Student: The target is an ASCH domain-containing protein from Bacillales: MKCLTIRQPWATLIALGEKQLETRSWQTAYRGELAIHAGMGIDTTACRQEPFKSALARHGFTVDNLPRGAIIATSRLAGCYEVTQAAADEGWPGGNELVFGDYAPGRYAWKLEDVTALARPIPAKGRLSFWEYPVLEGEQ

The starting minibinder is: QRFFSYEELRRLFRQFPNFEEFIEYIYKELSKEFGLSIEEIEEEFDEAFEEDGDDDDLEAFIRYVEEFMKNQ

Backbone model:
């Protein structure tokens, strides 16, 4: 299972459907299944600020109960878009998405679709870039 | 002793089709230079990544390479 590690609270915002674009300095041609791994890192300043605080609170989350060091959702990586100067000047993507990412020109926005939160997070150590989590038949 | 400079790492990055292949190349070169296994190098970089708050942007990765080489 291909995984991507994301800092909190952004990983949980994705799992909850509050965030659908992941921003990175690097692009990818990969498309397909992508597990969302919540890393050990938490931006506590972000967690206390709007709109992060309210978005989390709607689902019962605070800085104190965010999952860490675990796969928390599955998704599909559906697109990878370069942030152009024109898009940045227009304030694309707008709304909470703009606040939930870094949309400086030359960065990339990755569209995540079909996001499904796991009922039980899978403990795992995070790694750089894409990484593989071994999938066992029948969870053995 | 062979070192990667900041400018060299940025130039090399542009030669790879994706971040994964760039990382794999760097790990292989560090393994040859310092006589460590790929697994040992991966573990050190994964630890640096976690300590840096799960930052895997290119600039962060370059810092991890520089710190790794400094500590050898």
């Amino acid at each position: 299972m291909k995984c991507l590690t994301i800092r909190q609270p952004w990983a949980t915002l994705i799992a909850l459907g509050e965030k659908q674009l992941e921003t990175r300095s690097w692009q990818t041609a990969y498309r397909g299944e992508l597990a969302i791994h919540a890393g050990m890192g938490i931006d506590t300043t972000a967690c206390r600020q709007e709109p992060f605080k309210s978005a989390l609170a709607r689902h019962g989350f605070t800085v104190d109960n965010l999952p860490r060091g675990a796969i928390i959702a599955t998704s599909r990586l559906a697109g990878c878009y370069e942030v152009t100067q024109a898009a940045a000047d227009e304030g694309w993507p707008g709304g909470n998405e703009l606040v939930f990412g870094d949309y400086a020109p030359g960065r990339y926005a990755w569209k995540l679709e079909d996001v499904t939160a796991l009922a039980r997070p899978i403990p795992a150590k995070g790694r750089l870039s894409f990484w593989e989590y071994p999938v066992l038949e029948g969870e053995q | 002793q062979r070192f990667f400079s900041y400018e060299e790492l940025r130039r090399l990055f542009r030669q790879f089709p994706n971040f994964e292949e760039f990382i794999e190349y760097i790990y292989k070169e560090l393994s040859k230079e310092f006589g460590l296994s790929i697994e040992e190098i991966e573990e050190e970089f994964d630890e640096a990544f976690e300590e840096d708050g799960d930052d895997d942007d290119l600039e962060a990765f370059i810092r991890y390479v520089e710190e790794f080489m400094k500590n050898q």

Where do they meet?

Tutor: The binder's later helices and an acidic loop face the target's Thr5, Arg7, Arg107 and the stretches Arg24–Trp26, Gly39–Gly41 and Lys125–Phe130. Every structure and binding outcome here is predicted, not measured.

Student: Can E47D+F49L be regarded as beneficial for engaging the target?

Tutor: No, it is predicted to be detrimental. Binder Phe49 lies against target Thr5, Gly126, Arg127 and Leu128; the smaller leucine reaches only Leu128, and the pose shifts. That loss may outweigh Asp47's new salt bridge to target Lys125.

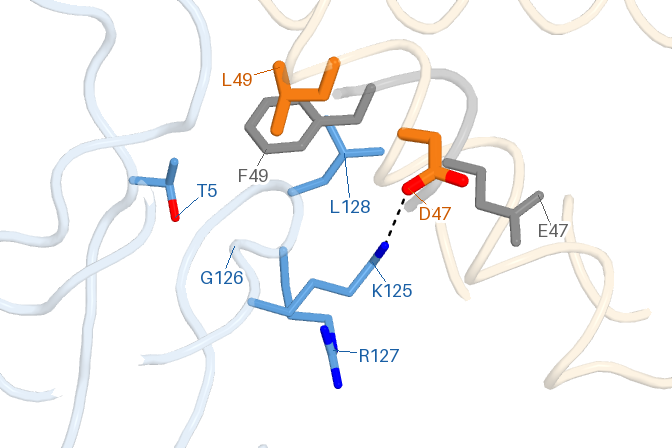
E47D+F49L near target Thr5 and Lys125–Leu128, with old side chains gray, new ones orange and target residues blue. Throughout, dashed lines are the polar contacts of just the one model drawn; a bond that most other predictions lack is treated as absent in the text.

Student: Your verdict on E20F+G53S: tighter, looser or the same?

Tutor: Looser, as modelled. Binder position 20 loses its salt bridge to target Lys2 and its packing against Phe130. In the binder's loop, Ser53 hydrogen-bonds to target Gly41 but gives up glycine's backbone bond to Arg7.

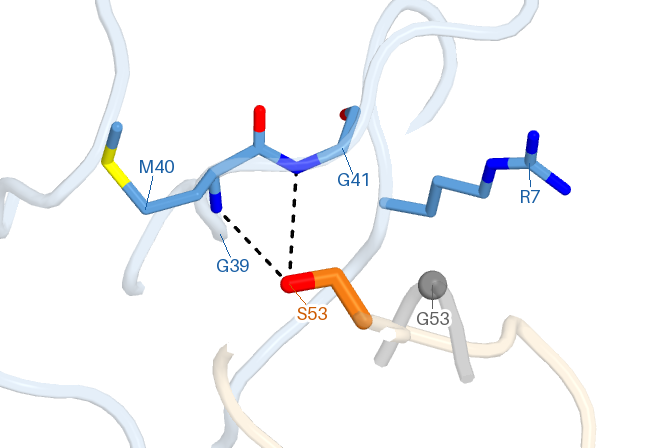
G53S near target Arg7 and Gly39–Gly41.

Student: Where does D54T+D57T land relative to the parent sequence?

Tutor: Far below it in predicted binding. Binder Asp54 hydrogen-bonds to the backbone of target Met40 and Gly41, while Asp57 engages Ser25 and Arg107. The uncharged, branched threonines keep none of these bonds.

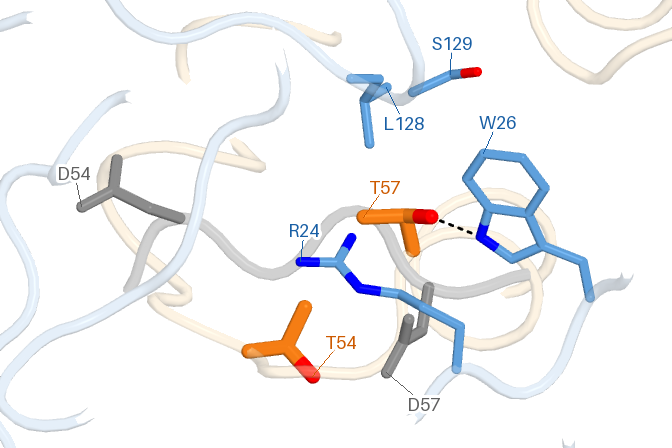
D54T+D57T near target Arg24, Trp26, Leu128 and Ser129, with the old binder laid onto the new pose.

Student: What would you expect from E43K+D57S?

Tutor: Weaker binding, likely. Both edits remove a binder acid from a basic partner: position 43 loses target Lys125 and position 57 loses Arg107. The short serine only grazes target Ser25.

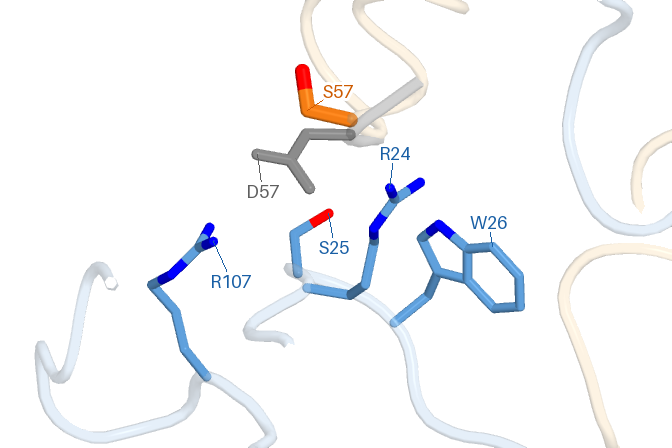
D57S near target Arg24–Trp26 and Arg107.

Student: Is I23M+D54E beneficial?

Tutor: Yes, the prediction improves, and this becomes the parent sequence. Flexible Met23, in the binder's second helix, settles against target Ser129. Glu54 loses aspartate's backbone bonds, but binder Asp56 now pairs with target Arg107 and Asp57 with Arg24. That rearrangement may compensate, though neither edit is isolated.

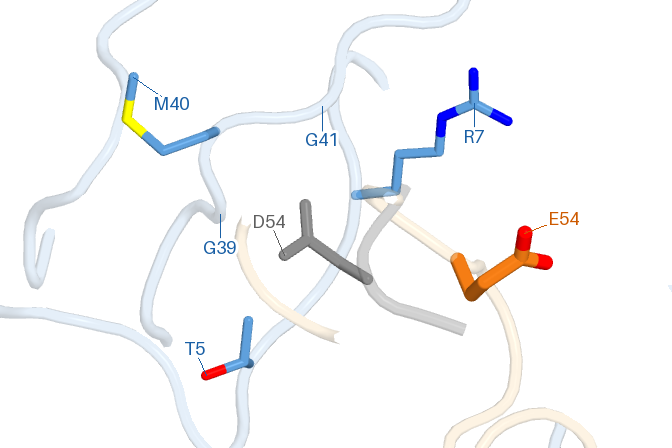
D54E near target Thr5, Arg7 and Gly39–Gly41.

Student: Tighter or looser with R10Y+D56A?

Tutor: Much looser, by prediction. Binder position 10 has no steady target contact either way, so suspicion falls on Ala56. It touches target Trp26 and Leu128 but cannot replace aspartate's bonds to Ser25 and Arg107.

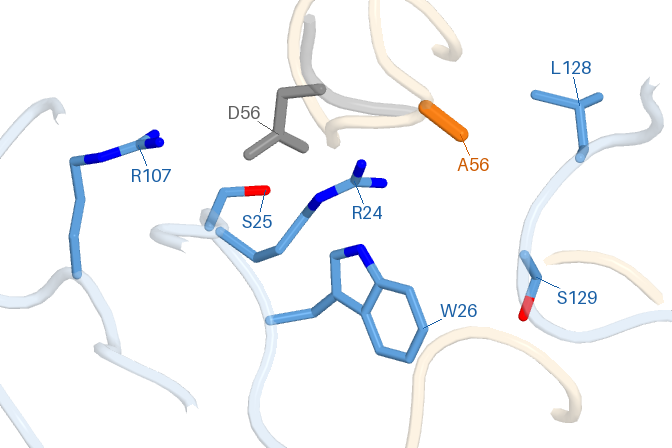
D56A near target Arg24–Trp26, Arg107 and Leu128.

Student: Where does F19P+E54P land?

Tutor: Far below the parent sequence, as computed. Binder Pro19 keeps target Trp26 but loses Ser129, while position 54 still just brushes Arg7. Such small contact changes explain little; proline may distort the binder's second helix or its loop.

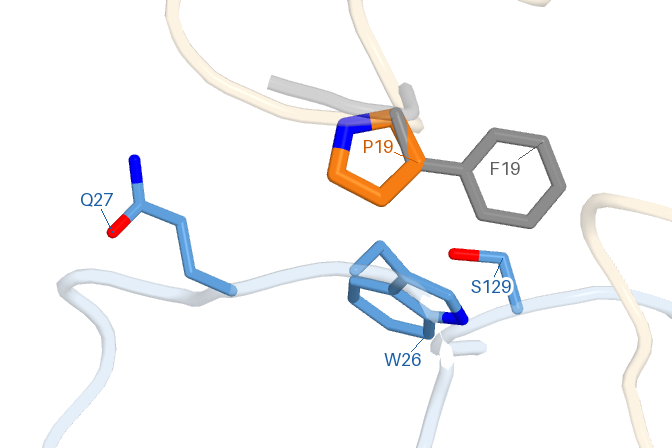
F19P near target Trp26, Gln27 and Ser129.

Student: What should I expect from E20K+L58Q?

Tutor: Expect weaker binding. Binder Lys20 gains a hydrogen bond to target Phe130's backbone, and Gln58 trades packing on Ser25 for a hydrogen bond. The contacts give no clear cause, though a polar amide may suit neighboring target Trp26 less than leucine does.

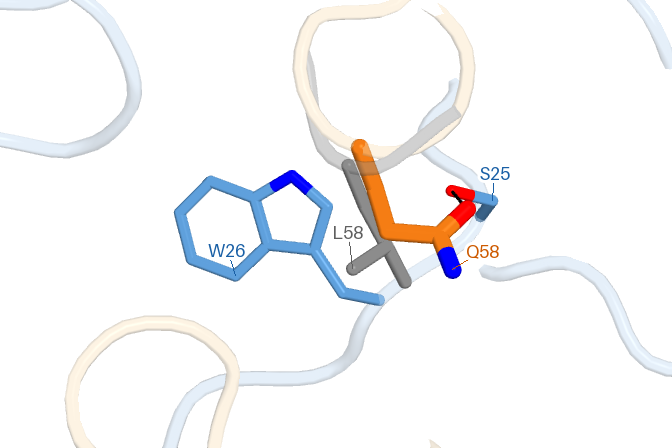
L58Q near target Ser25 and Trp26.

Student: Does F45A+D46N help engagement?

Tutor: No, it is predicted to be inconsequential, and the parent sequence stays. Binder Phe45 only skims target Leu128. Asn46, shaped like aspartate, still rests on Arg127 and hydrogen-bonds to Leu128's backbone, so the charge seems dispensable here.

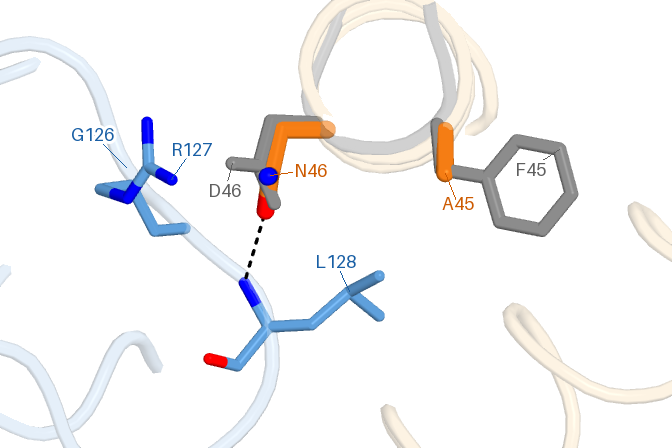
F45A+D46N near target Gly126–Leu128.

Student: Your verdict on E50Q+Y64F?

Tutor: The same predicted binding, so neither edit is kept. Binder Gln50 stays on target Lys125 and exchanges Met40 for packing and a hydrogen bond at Gly126. Position 64 loses only a marginal touch on target Leu128.

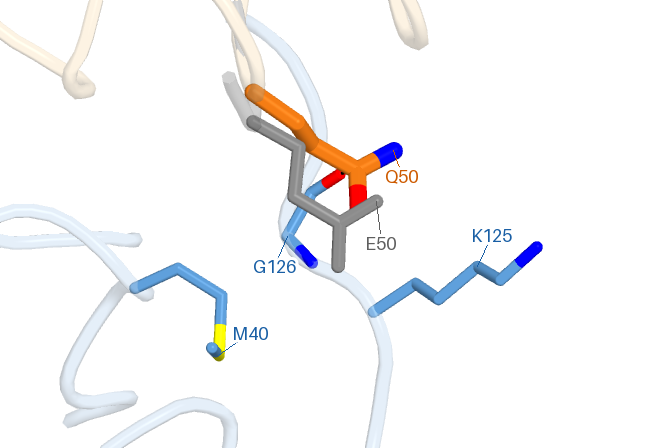
E50Q near target Met40, Lys125 and Gly126.

Student: Where does F49Y+I62M land?

Tutor: Above the parent sequence in predicted binding, and it takes over. Binder Tyr49 keeps the ring against target Thr5, Arg127 and Leu128, adding a hydroxyl that could bond nearby. Position 62 stays off the interface, so the contacts leave the gain unexplained.

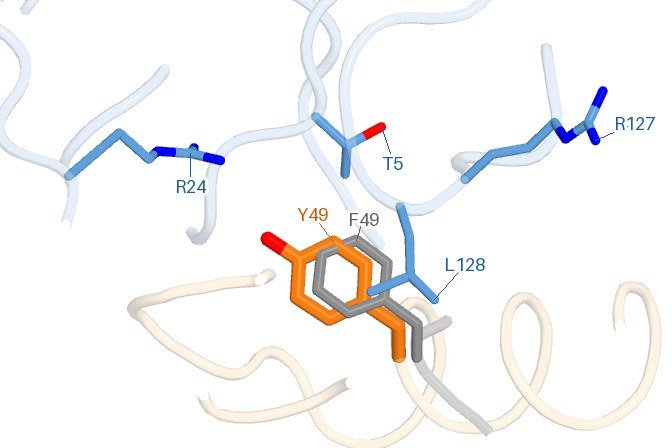
F49Y near target Thr5, Arg24, Arg127 and Leu128.

Student: What would you expect from D57N+F61A?

Tutor: Expect far weaker binding; no reliable pose emerges, so new contacts cannot be read. In the parent sequence, binder Asp57 bonds to target Arg24, Trp26 and Ser129, and Phe61 covers Leu128. Removing both charge and ring plausibly unmoors the fourth helix.

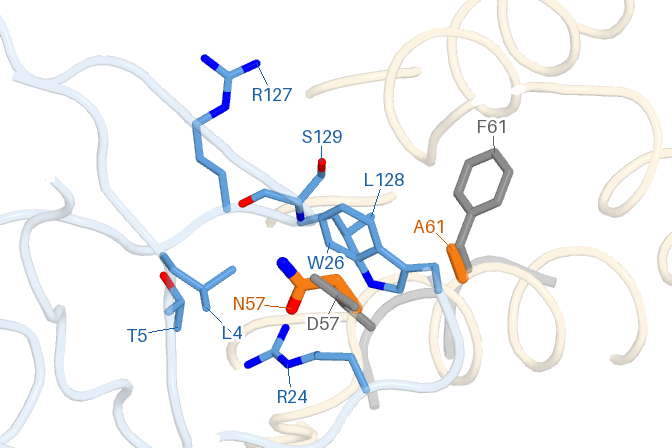
D57N+F61A laid onto the earlier design's pose, near target Arg24, Trp26 and Arg127–Ser129.

Student: Is L58W+F61V beneficial?

Tutor: No, it is predicted to be strongly detrimental. Binder Trp58 loses leucine's packing on target Ser25 and Trp26, keeping only a backbone bond to Ser25, and Val61 falls short of Leu128. The pose shifts, perhaps because one side chain is too large and the other too small.

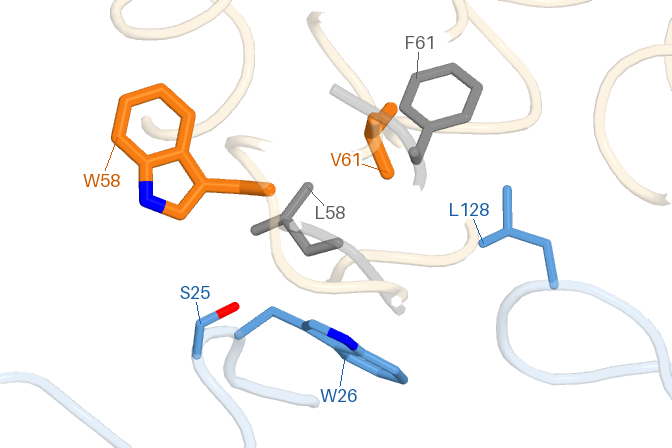
L58W+F61V near target Ser25, Trp26 and Leu128.

Student: Tighter or looser with M23E+E59A?

Tutor: Looser, as modelled. Binder Glu23 hydrogen-bonds to target Ser129 but abandons methionine's nonpolar contact with Leu128. Ala59 loses glutamate's packing on Ser25 and its salt bridge to Arg107. Either loss could matter.

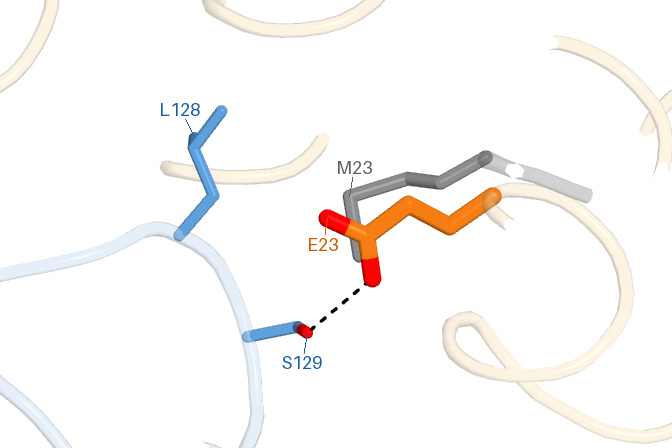
M23E near target Leu128 and Ser129.

Student: Where does I38A+E50Y land?

Tutor: Above the parent sequence, by prediction, and both edits carry forward. Binder Glu50 touches target Met40, Lys125 and Gly126; tyrosine also reaches His37, Gly39 and Gly69, and its backbone bonds to Met40's. Glycines leave room for a broad ring, which probably helps, although Ala38, off the interface, may contribute.

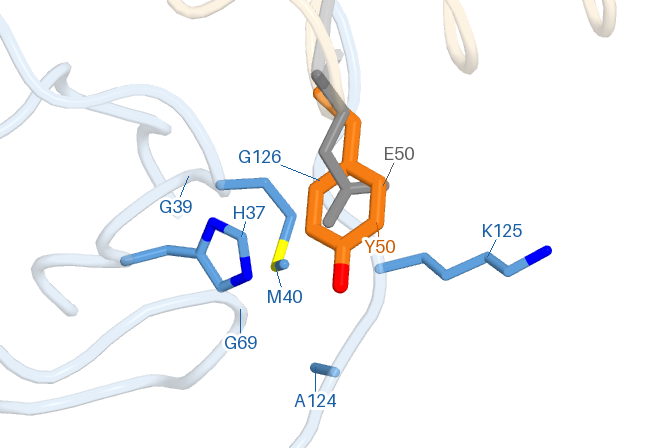
E50Y near target His37, Gly39, Met40, Gly69 and Ala124–Gly126.

Student: What should I expect from E51K+E59D?

Tutor: Weaker binding, likely. Binder Asp59 keeps the charge yet loses target Ser25 and Arg107, suggesting that reach matters. Lys51 loses only faint contact with target Met40 and Gly41, though binder Tyr49 and Tyr50 also drop hydrogen bonds.

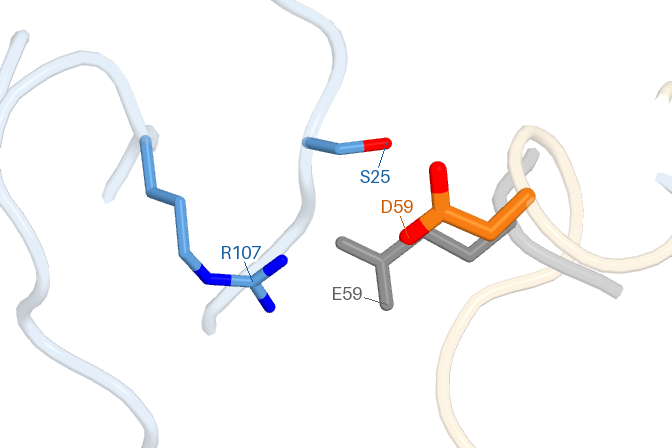
E59D near target Ser25 and Arg107.

Student: Can F13I+D46Q be regarded as beneficial?

Tutor: No, predicted binding is far weaker. Ile13, in the binder's first helix, largely loses phenylalanine's packing on target Trp26. Gln46 keeps aspartate's contacts, but binder Tyr50 loses target His37, Gly69 and Gly126. Since asparagine appears tolerated at 46, glutamine's length or the missing ring at 13 is likelier to blame than charge.

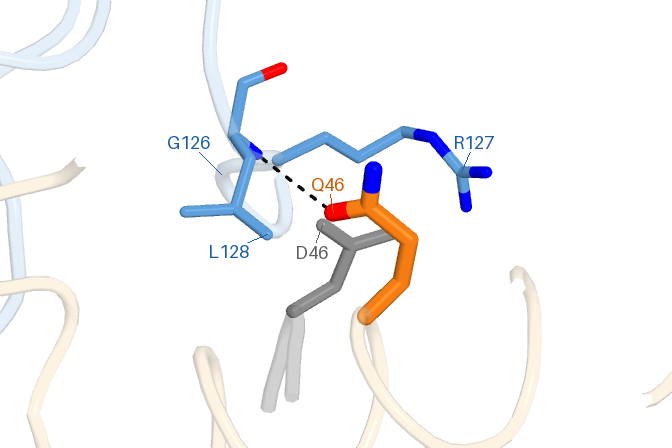
D46Q near target Gly126–Leu128.

Student: Which design is best overall?

Tutor: The one carrying I23M+I38A+F49Y+E50Y+D54E+I62M, with a confidently modelled interface and far better predicted binding than the start: QRFFSYEELRRLFRQFPNFEEFMEYIYKELSKEFGLSAEEIEEEFDEAYYEDGEDDDLEAFMRYVEEFMKNQ

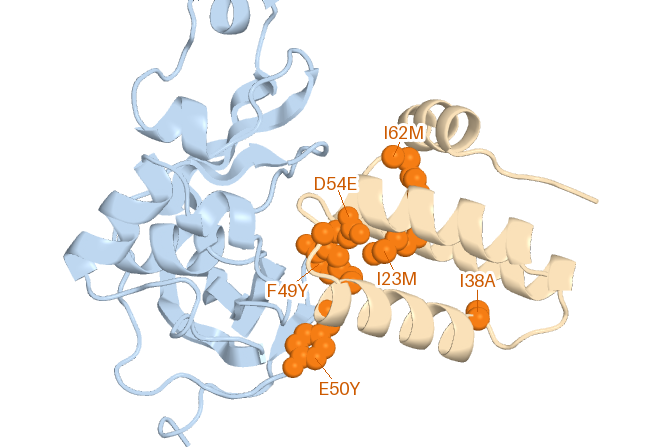
The final complex, target pale blue and binder pale orange, with side chains that differ from the start as orange spheres.

Student: What does this target want from a binder?

Tutor: The predictions favor rings on the binder's third helix: Tyr49 against target Thr5, Arg127 and Leu128, and Tyr50 across the glycine-rich surface by Met40. Beside them, position 46 suits a short hydrogen-bonding side chain, aspartate or asparagine.

They also favor acids facing the target's arginines: binder Asp57 at Arg24, and Asp56 and the longer Glu59 at Arg107. Nonpolar side chains complete the site, with binder Phe13, Phe19 and Leu58 on target Trp26, and Met23 and Phe61 on Leu128.

Edits come in pairs, so individual credit remains inferred. Still, the predictions argue against neutralizing or shortening those acids, shrinking the rings at 13, 49 and 61, making 23 or 58 polar, enlarging 58, and introducing prolines at 19 and 54.